# An antibody Fv against a DsrE family protein

A helical glutamate was the most distinctive residue of the site on this DsrE family protein from Verrucomicrobiota, with the antibody's CDR-H3 loop gathered around it. All structures described here, and every gain, loss or lack of change, were computed rather than measured.

Target sequence: MKNAIIILSDPRAGSDEATSRLLNALAFADECQRNADELEIVFAGTGTRWPQELAKPTHPAHTRYSALREHVRGASRSCAVRNDAVPGLEAVGVPLIADNLVPGSQGVASLRRYVADGWHVTTF

Starting antibody: VH: EVQLQQSGPGLVKPSQTLSLTCAISGDSVDTARASWNWIRQSPSRGLEWLGRTLYIDEWINDYAVSVKSRITINPDTSKNQFSLQLNSVTPEDTAVYYCARRGTDGETSPGRYALDVWGQGTMVTVSS VL: QAVVTQPASVSGSPGQSITISCTGTSSRPYFMNYVSWYQQHPGKAPKLIIYEAKKRPSGISYRFSGSKSGNTASLTISGLQAEDEANYYCSSGAYPISFGGGTKVTVL

A model of the two together, with the target as the first chain:
Amino acid sequence: MKNAIIILSDPRAGSDEATSRLLNALAFADECQRNADELEIVFAGTGTRWPQELAKPTHPAHTRYSALREHVRGASRSCAVRNDAVPGLEAVGVPLIADNLVPGSQGVASLRRYVADGWHVTTF
Amino acid sequence: EVQLQQSGPGLVKPSQTLSLTCAISGDSVDTARASWNWIRQSPSRGLEWLGRTLYIDEWINDYAVSVKSRITINPDTSKNQFSLQLNSVTPEDTAVYYCARRGTDGETSPGRYALDVWGQGTMVTVSS
Amino acid sequence: QAVVTQPASVSGSPGQSITISCTGTSSRPYFMNYVSWYQQHPGKAPKLIIYEAKKRPSGISYRFSGSKSGNTASLTISGLQAEDEANYYCSSGAYPISFGGGTKVTVL
């Protein structure tokens, strides 16, 4: 099975909903890994703010995220620029993805490419 | 101009701790614009990344799986340094050890995602 | 576990062009957009010569150029000179950081 997990929720929302979406994304990713699925994790929109927070040892999801870190493909470039996430993403080694050349943007991550390539796409 | 200067002993006995220090000039160890890495090189393994430390509101450490149980990297802001400790060494830990800066943008360094500044290297032999 | 592979050696005559390949072992070629190349002379630390697959740091000769196509990045050295004889390493943008096995360049 091929699973692409797109994380859009905002760590700055300051709500249980944002934290719950992130934790459920990681729980699903862990389930995919345990079943030997092909797995990719992409951060998009306000979700581009997550990787620098998840890298912090004091973050409650740090250990779960660290175990899945090899499956993180990257973060949507134009989303990261818009959300001031580029420095943090570069510092923690999360690449910027720009393979969907949306006019007026610096490029975003292509979700359609996953669908065309037979991946199940799940958003959080 | 950023420069890295290494120090530490070149001979370590098996089962002891390897300890090296990297002094930074021209940059700060707690900058948000770089991470501070240790790499080693041997004829049998080539270049091998060992781990890094960086500061984003707090210290973030990551270590290579192969050494994770034995390695510690410590920043020291007062001396503007970062250190490597590798416990329980064996002859297979014999290598040249390098510290290196990884830049996070092009403003203070030429390369993103790249090791743009390297220390001079320290040959460490693990032998009785 | 190398994420990328390189040929063990490449040779050329002075003034010639040579190319060193760096091929990803992953099915995800987008990491190759962030390949970096390092030159290492004997007894010296590695030196960054190409980053982000194609970009040259300040002070690096225009004779060094990088390219990529799909899952393969390439380093080209044009106008080969004796001082280009060294080991060359690539590293992909994948995390954790890993290096190719290195390529020894011999100038004939």

Numbering is sequential along each chain, not by an antibody scheme. The glutamate, target Glu90, formed a salt bridge with heavy-chain Arg112. CDR-H2 met the target around Lys56, while the light chain reached target Glu40, Arg69, Arg73 and Pro95.

## CDR-L1 beside target Glu40 and Arg73

In round 1, light-chain Y30I came out behind the starting design in the prediction. The tyrosine had hydrogen-bonded to target Glu40 and rested against Arg73, whereas isoleucine made no lasting contact. Heavy-chain Tyr113 also lost its hydrogen bond to the backbone of target Val94, though these losses did not establish a cause. The start remained the running best.

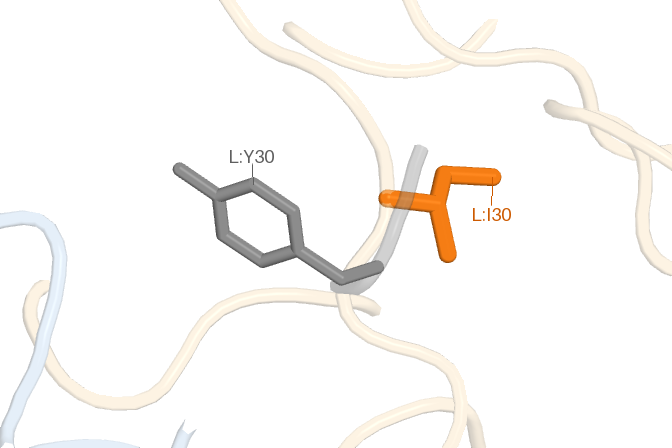
Light-chain Y30I, with the old binder laid onto the new pose, the old side chain gray and the new orange; target residues, otherwise blue, are too distant to appear. Each close-up shows one of several predicted models, with close polar atoms joined by dashes; the description keeps to bonds found in a majority of the models.

In round 2, light-chain Y30P came out ahead in the prediction and became the running best. Proline gave up the hydrogen bond to target Glu40 and only grazed Arg73, while light-chain Tyr34 gained packing against target Leu96. That hydrogen bond was evidently dispensable. Proline restricts the backbone, so it may have favored a useful loop shape that isoleucine did not.

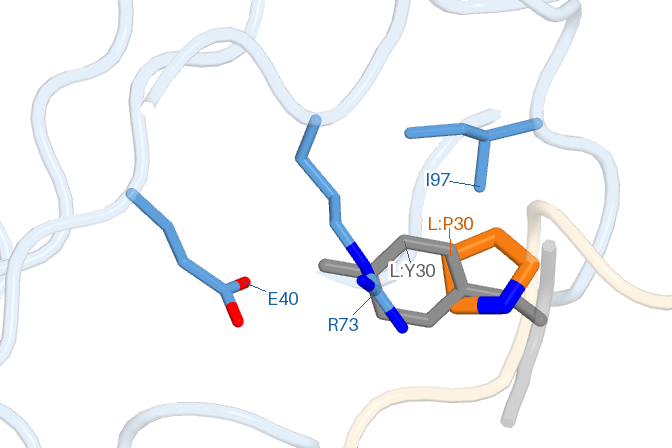
Light-chain Y30P with target Glu40, Arg73 and Ile97.

## CDR-H2 along target Lys56 and Ala91

Round 3 tested heavy-chain L54W, which was predicted to destabilize the complex greatly and was discarded. Leucine had lain against target Ala91, but the variant could not be placed reliably. An indole may be too large for the space beside this helix.

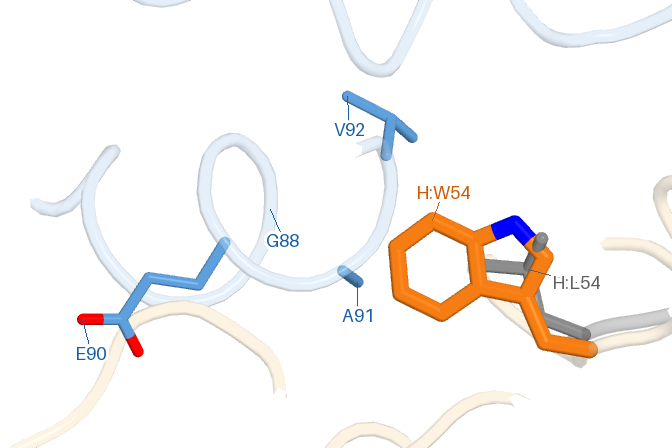
Heavy-chain L54W laid onto the earlier pose, with target Gly88, Glu90, Ala91 and Val92.

Heavy-chain I56T, in round 4, fell far behind the running best in the prediction and was dropped. Isoleucine had leaned on target Gln52, and with threonine no dependable arrangement emerged. The smaller, more polar side chain may have offered too little packing surface.

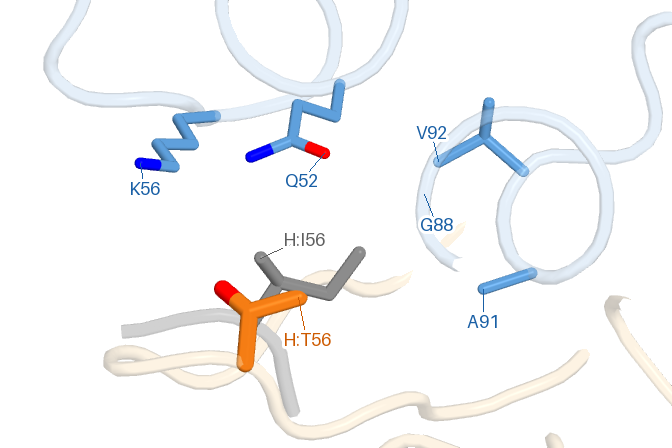
Heavy-chain I56T laid onto the earlier pose, with target residues including Gln52 and Lys56.

Round 5 introduced heavy-chain D57L, and a large predicted destabilization left the running best unchanged. Aspartate had formed a salt bridge with target Lys56 despite lying near the like-charged Glu53. The variant's position was uncertain, but leucine cannot pair with a charge, suggesting that the attraction had outweighed the repulsion.

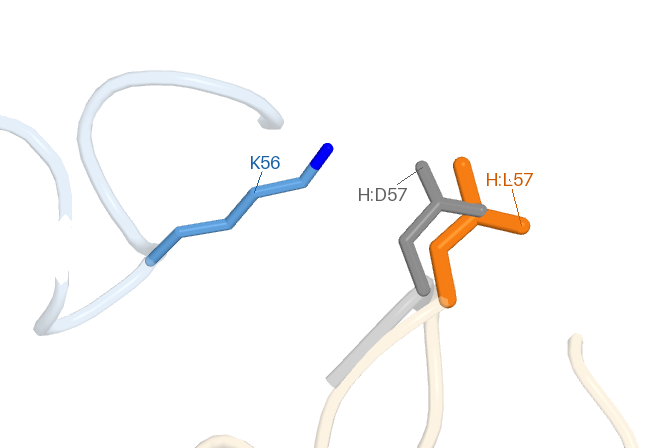
Heavy-chain D57L laid onto the earlier pose, with target Lys56.

## CDR-L3 and CDR-H2 across the site

Round 6 introduced light-chain P96R, which was predicted to stabilize the complex greatly and joined Y30P in the running best. Proline had made no steady target contact, and arginine only brushed target Glu70. Elsewhere, light-chain Ala94 settled against target Gly93 and Pro95, and heavy-chain Thr104 against target Ala91, while contacts with target Val92, Val94 and Leu96 were lost. The arginine's direct contact hardly explained so large an effect. Charge attraction and a reshaped CDR-L3 may both have contributed.

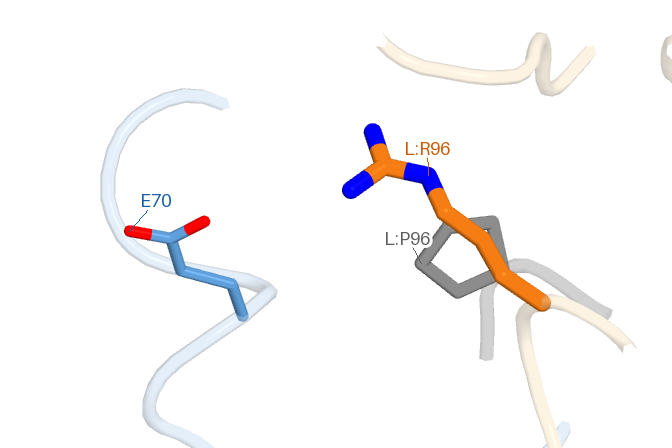
Light-chain P96R with target Glu70.

Heavy-chain L54F came out about level in the prediction in round 7 and was not kept. Leucine by then only skimmed target Ala91, whereas phenylalanine packed against both Ala91 and Val92. Other contacts shifted in both directions, with heavy-chain Thr104 leaving target Ala91. The position seemed to accommodate a ring smaller than tryptophan's, without net benefit.

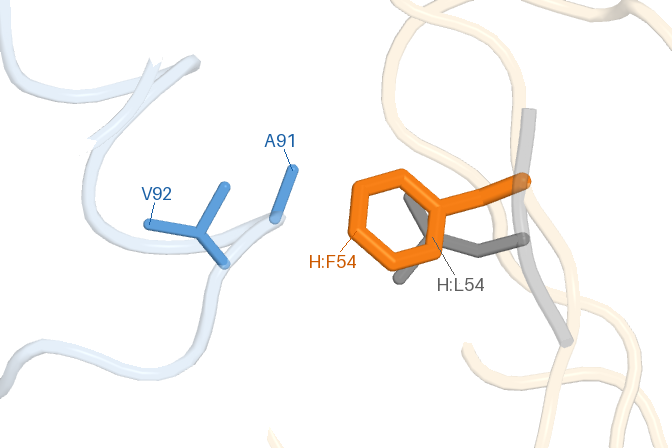
Heavy-chain L54F with target Ala91 and Val92.

In round 8, light-chain A94G was predicted to destabilize the complex and was set aside. Alanine had fitted against target Gly93 and Pro95, which glycine scarcely reached. New polar contacts elsewhere, including a salt bridge from heavy-chain Asp62 to target Arg69, did not compensate. The methyl group probably supplied close packing, and glycine may also have loosened the loop.

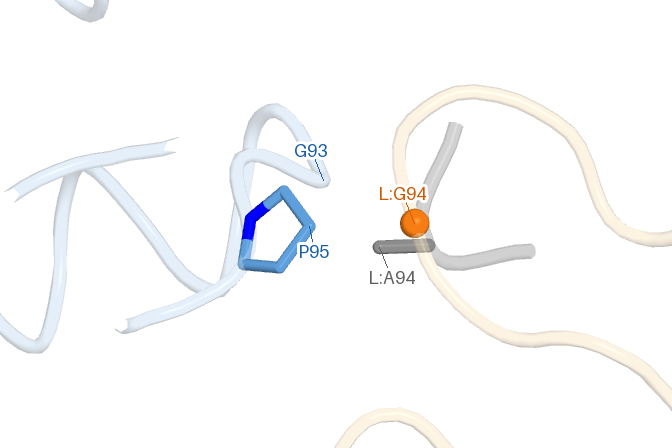
Light-chain A94G with target Gly93 and Pro95.

The edit in round 9, heavy-chain I60W, came out far behind in the prediction and was rejected. Isoleucine had sat against target Ala55 and Lys56. The variant gave no trustworthy pose to inspect, but the much larger tryptophan plausibly could not reproduce that fit.

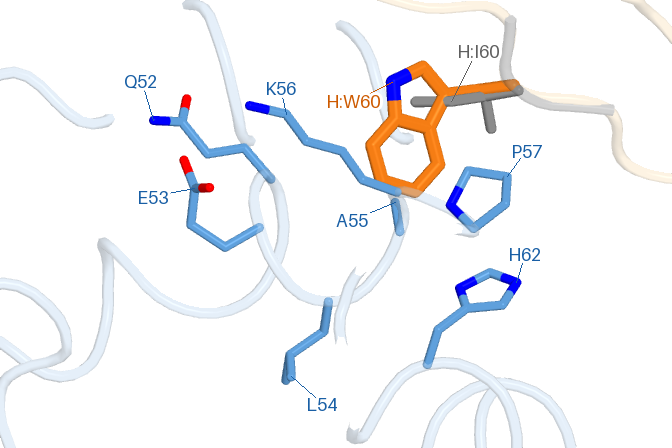
Heavy-chain I60W laid onto the earlier pose, with target residues including Ala55, Lys56 and Pro57.

Light-chain Y95M, in round 10, was predicted to destabilize the complex strongly, so tyrosine stayed. Methionine preserved the tyrosine's packing against target Arg69, added Val72 and Val94, and made a backbone hydrogen bond with target Gly93. These richer contacts did not explain the result. One possibility is that an aromatic ring suited the arginine's flat, charged group better than a flexible chain did.

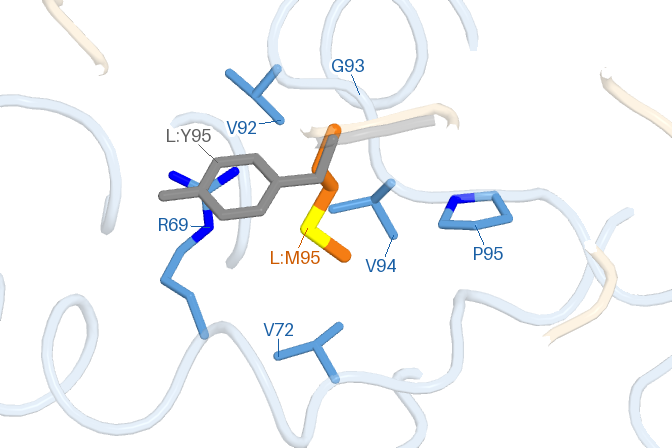
Light-chain Y95M with target residues including Arg69, Val72, Gly93 and Val94.

## The surfaces around target Pro95 and Thr58

In round 11, the prediction put light-chain F31R behind the running best, which stood. Phenylalanine had packed against target Arg73, Pro95 and Ile97. Arginine instead formed a salt bridge with target Glu40 while bringing positive charge near Arg73. The ion pair apparently did not repay the lost packing and possible repulsion.

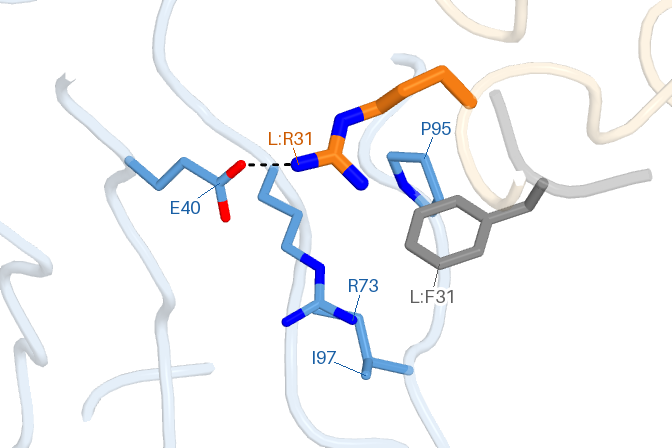
Light-chain F31R with target Glu40, Arg73, Pro95 and Ile97.

Round 12 tested heavy-chain E58N, which was predicted to destabilize the complex and was not retained. Glutamate had stretched along target Lys56, Pro57 and Thr58, hydrogen-bonding to the threonine's backbone and side chain. Asparagine kept only the packing against target Lys56, probably because the shorter, neutral side chain could not reach those partners.

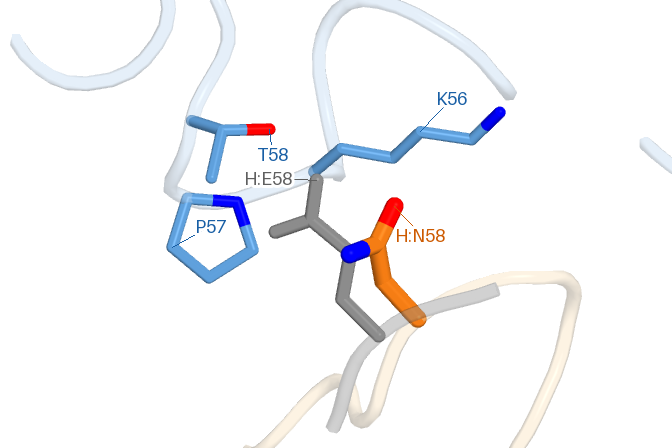
Heavy-chain E58N with target Lys56, Pro57 and Thr58.

With light-chain Y95I in round 13, the design came out far behind in the prediction and was discarded. Tyrosine had rested on target Arg69, but the isoleucine variant had no reliable placement. Together with the methionine result, this suggested that hydrophobicity alone could not replace the phenolic ring.

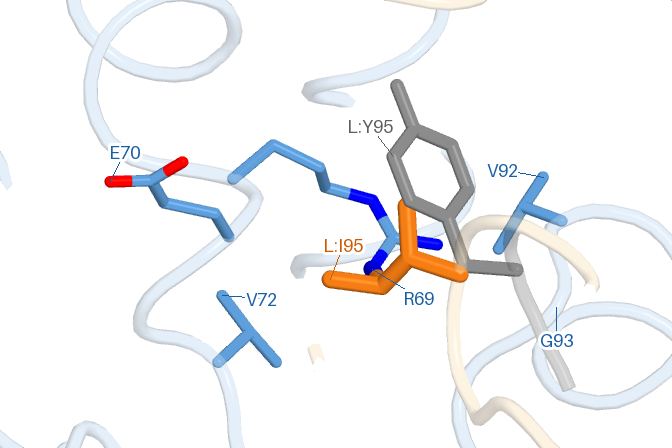
Light-chain Y95I with target Arg69, Glu70, Val72, Val92 and Gly93.

Light-chain Y34T, in round 14, left predicted stability about unchanged and was not carried forward. Tyrosine had packed against target Pro95 and hydrogen-bonded to the Leu96 backbone. Threonine held no steady contact, and some CDR-H3 packing also disappeared. The contacts did not account for this tolerance, and perhaps contributed little overall.

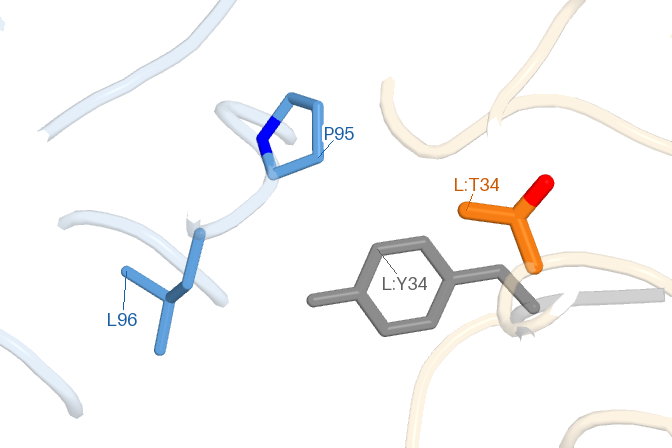
Light-chain Y34T with target Pro95 and Leu96.

In round 15, heavy-chain I60P was predicted to destabilize the complex severely and was dropped. Isoleucine had contacted target Ala55 and Lys56, whereas the proline variant could not be positioned with confidence. Proline may have distorted the backbone and, like tryptophan, failed to match isoleucine's shape.

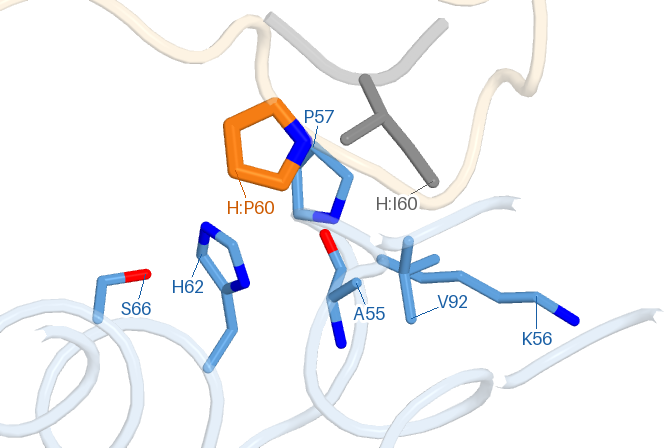
Heavy-chain I60P laid onto the earlier pose, with target residues including Ala55, Lys56 and His62.

## The whole interface

The overall best design carried light-chain Y30P and P96R. It came out far ahead of the start in the prediction, with a confidently modelled interface.

Final antibody: VH: EVQLQQSGPGLVKPSQTLSLTCAISGDSVDTARASWNWIRQSPSRGLEWLGRTLYIDEWINDYAVSVKSRITINPDTSKNQFSLQLNSVTPEDTAVYYCARRGTDGETSPGRYALDVWGQGTMVTVSS VL: QAVVTQPASVSGSPGQSITISCTGTSSRPPFMNYVSWYQQHPGKAPKLIIYEAKKRPSGISYRFSGSKSGNTASLTISGLQAEDEANYYCSSGAYRISFGGGTKVTVL

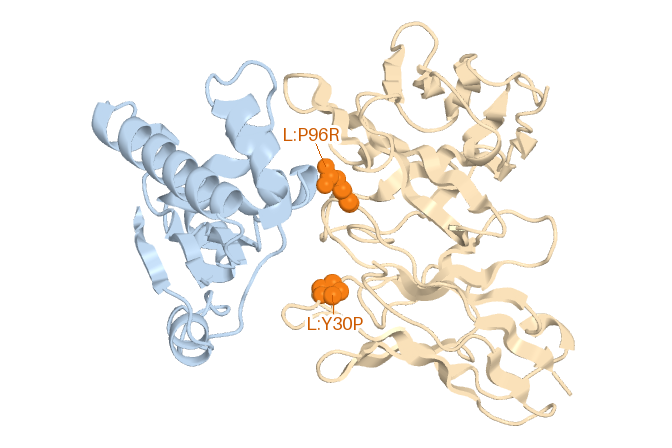
The final complex, with the target pale blue, the binder pale orange and the side chains from light-chain Y30P and P96R as orange spheres.

In the heavy chain, the predictions favored acidic Asp57 opposite target Lys56, the long reach of Glu58 toward target Thr58, and branched aliphatic side chains at Ile56 and Ile60. Heavy-chain Arg112 and Tyr113 engaged target Glu90, and light-chain Arg28 paired with target Glu40, but these positions went untested.

In the light chain, the predictions favored aromatic Phe31 against target Pro95 and Ile97, aromatic Tyr95 against target Arg69, and the methyl of Ala94 against target Gly93 and Pro95. They also preferred light-chain Pro30 and Arg96 despite little direct contact. Heavy-chain position 54 tolerated phenylalanine, and light-chain position 34 tolerated threonine.

The predictions disfavored tryptophan at heavy-chain positions 54 and 60, proline at the latter, removal of the acids at heavy-chain positions 57 and 58, and replacement of the rings at light-chain positions 31 and 95, even when new contacts appeared in exchange.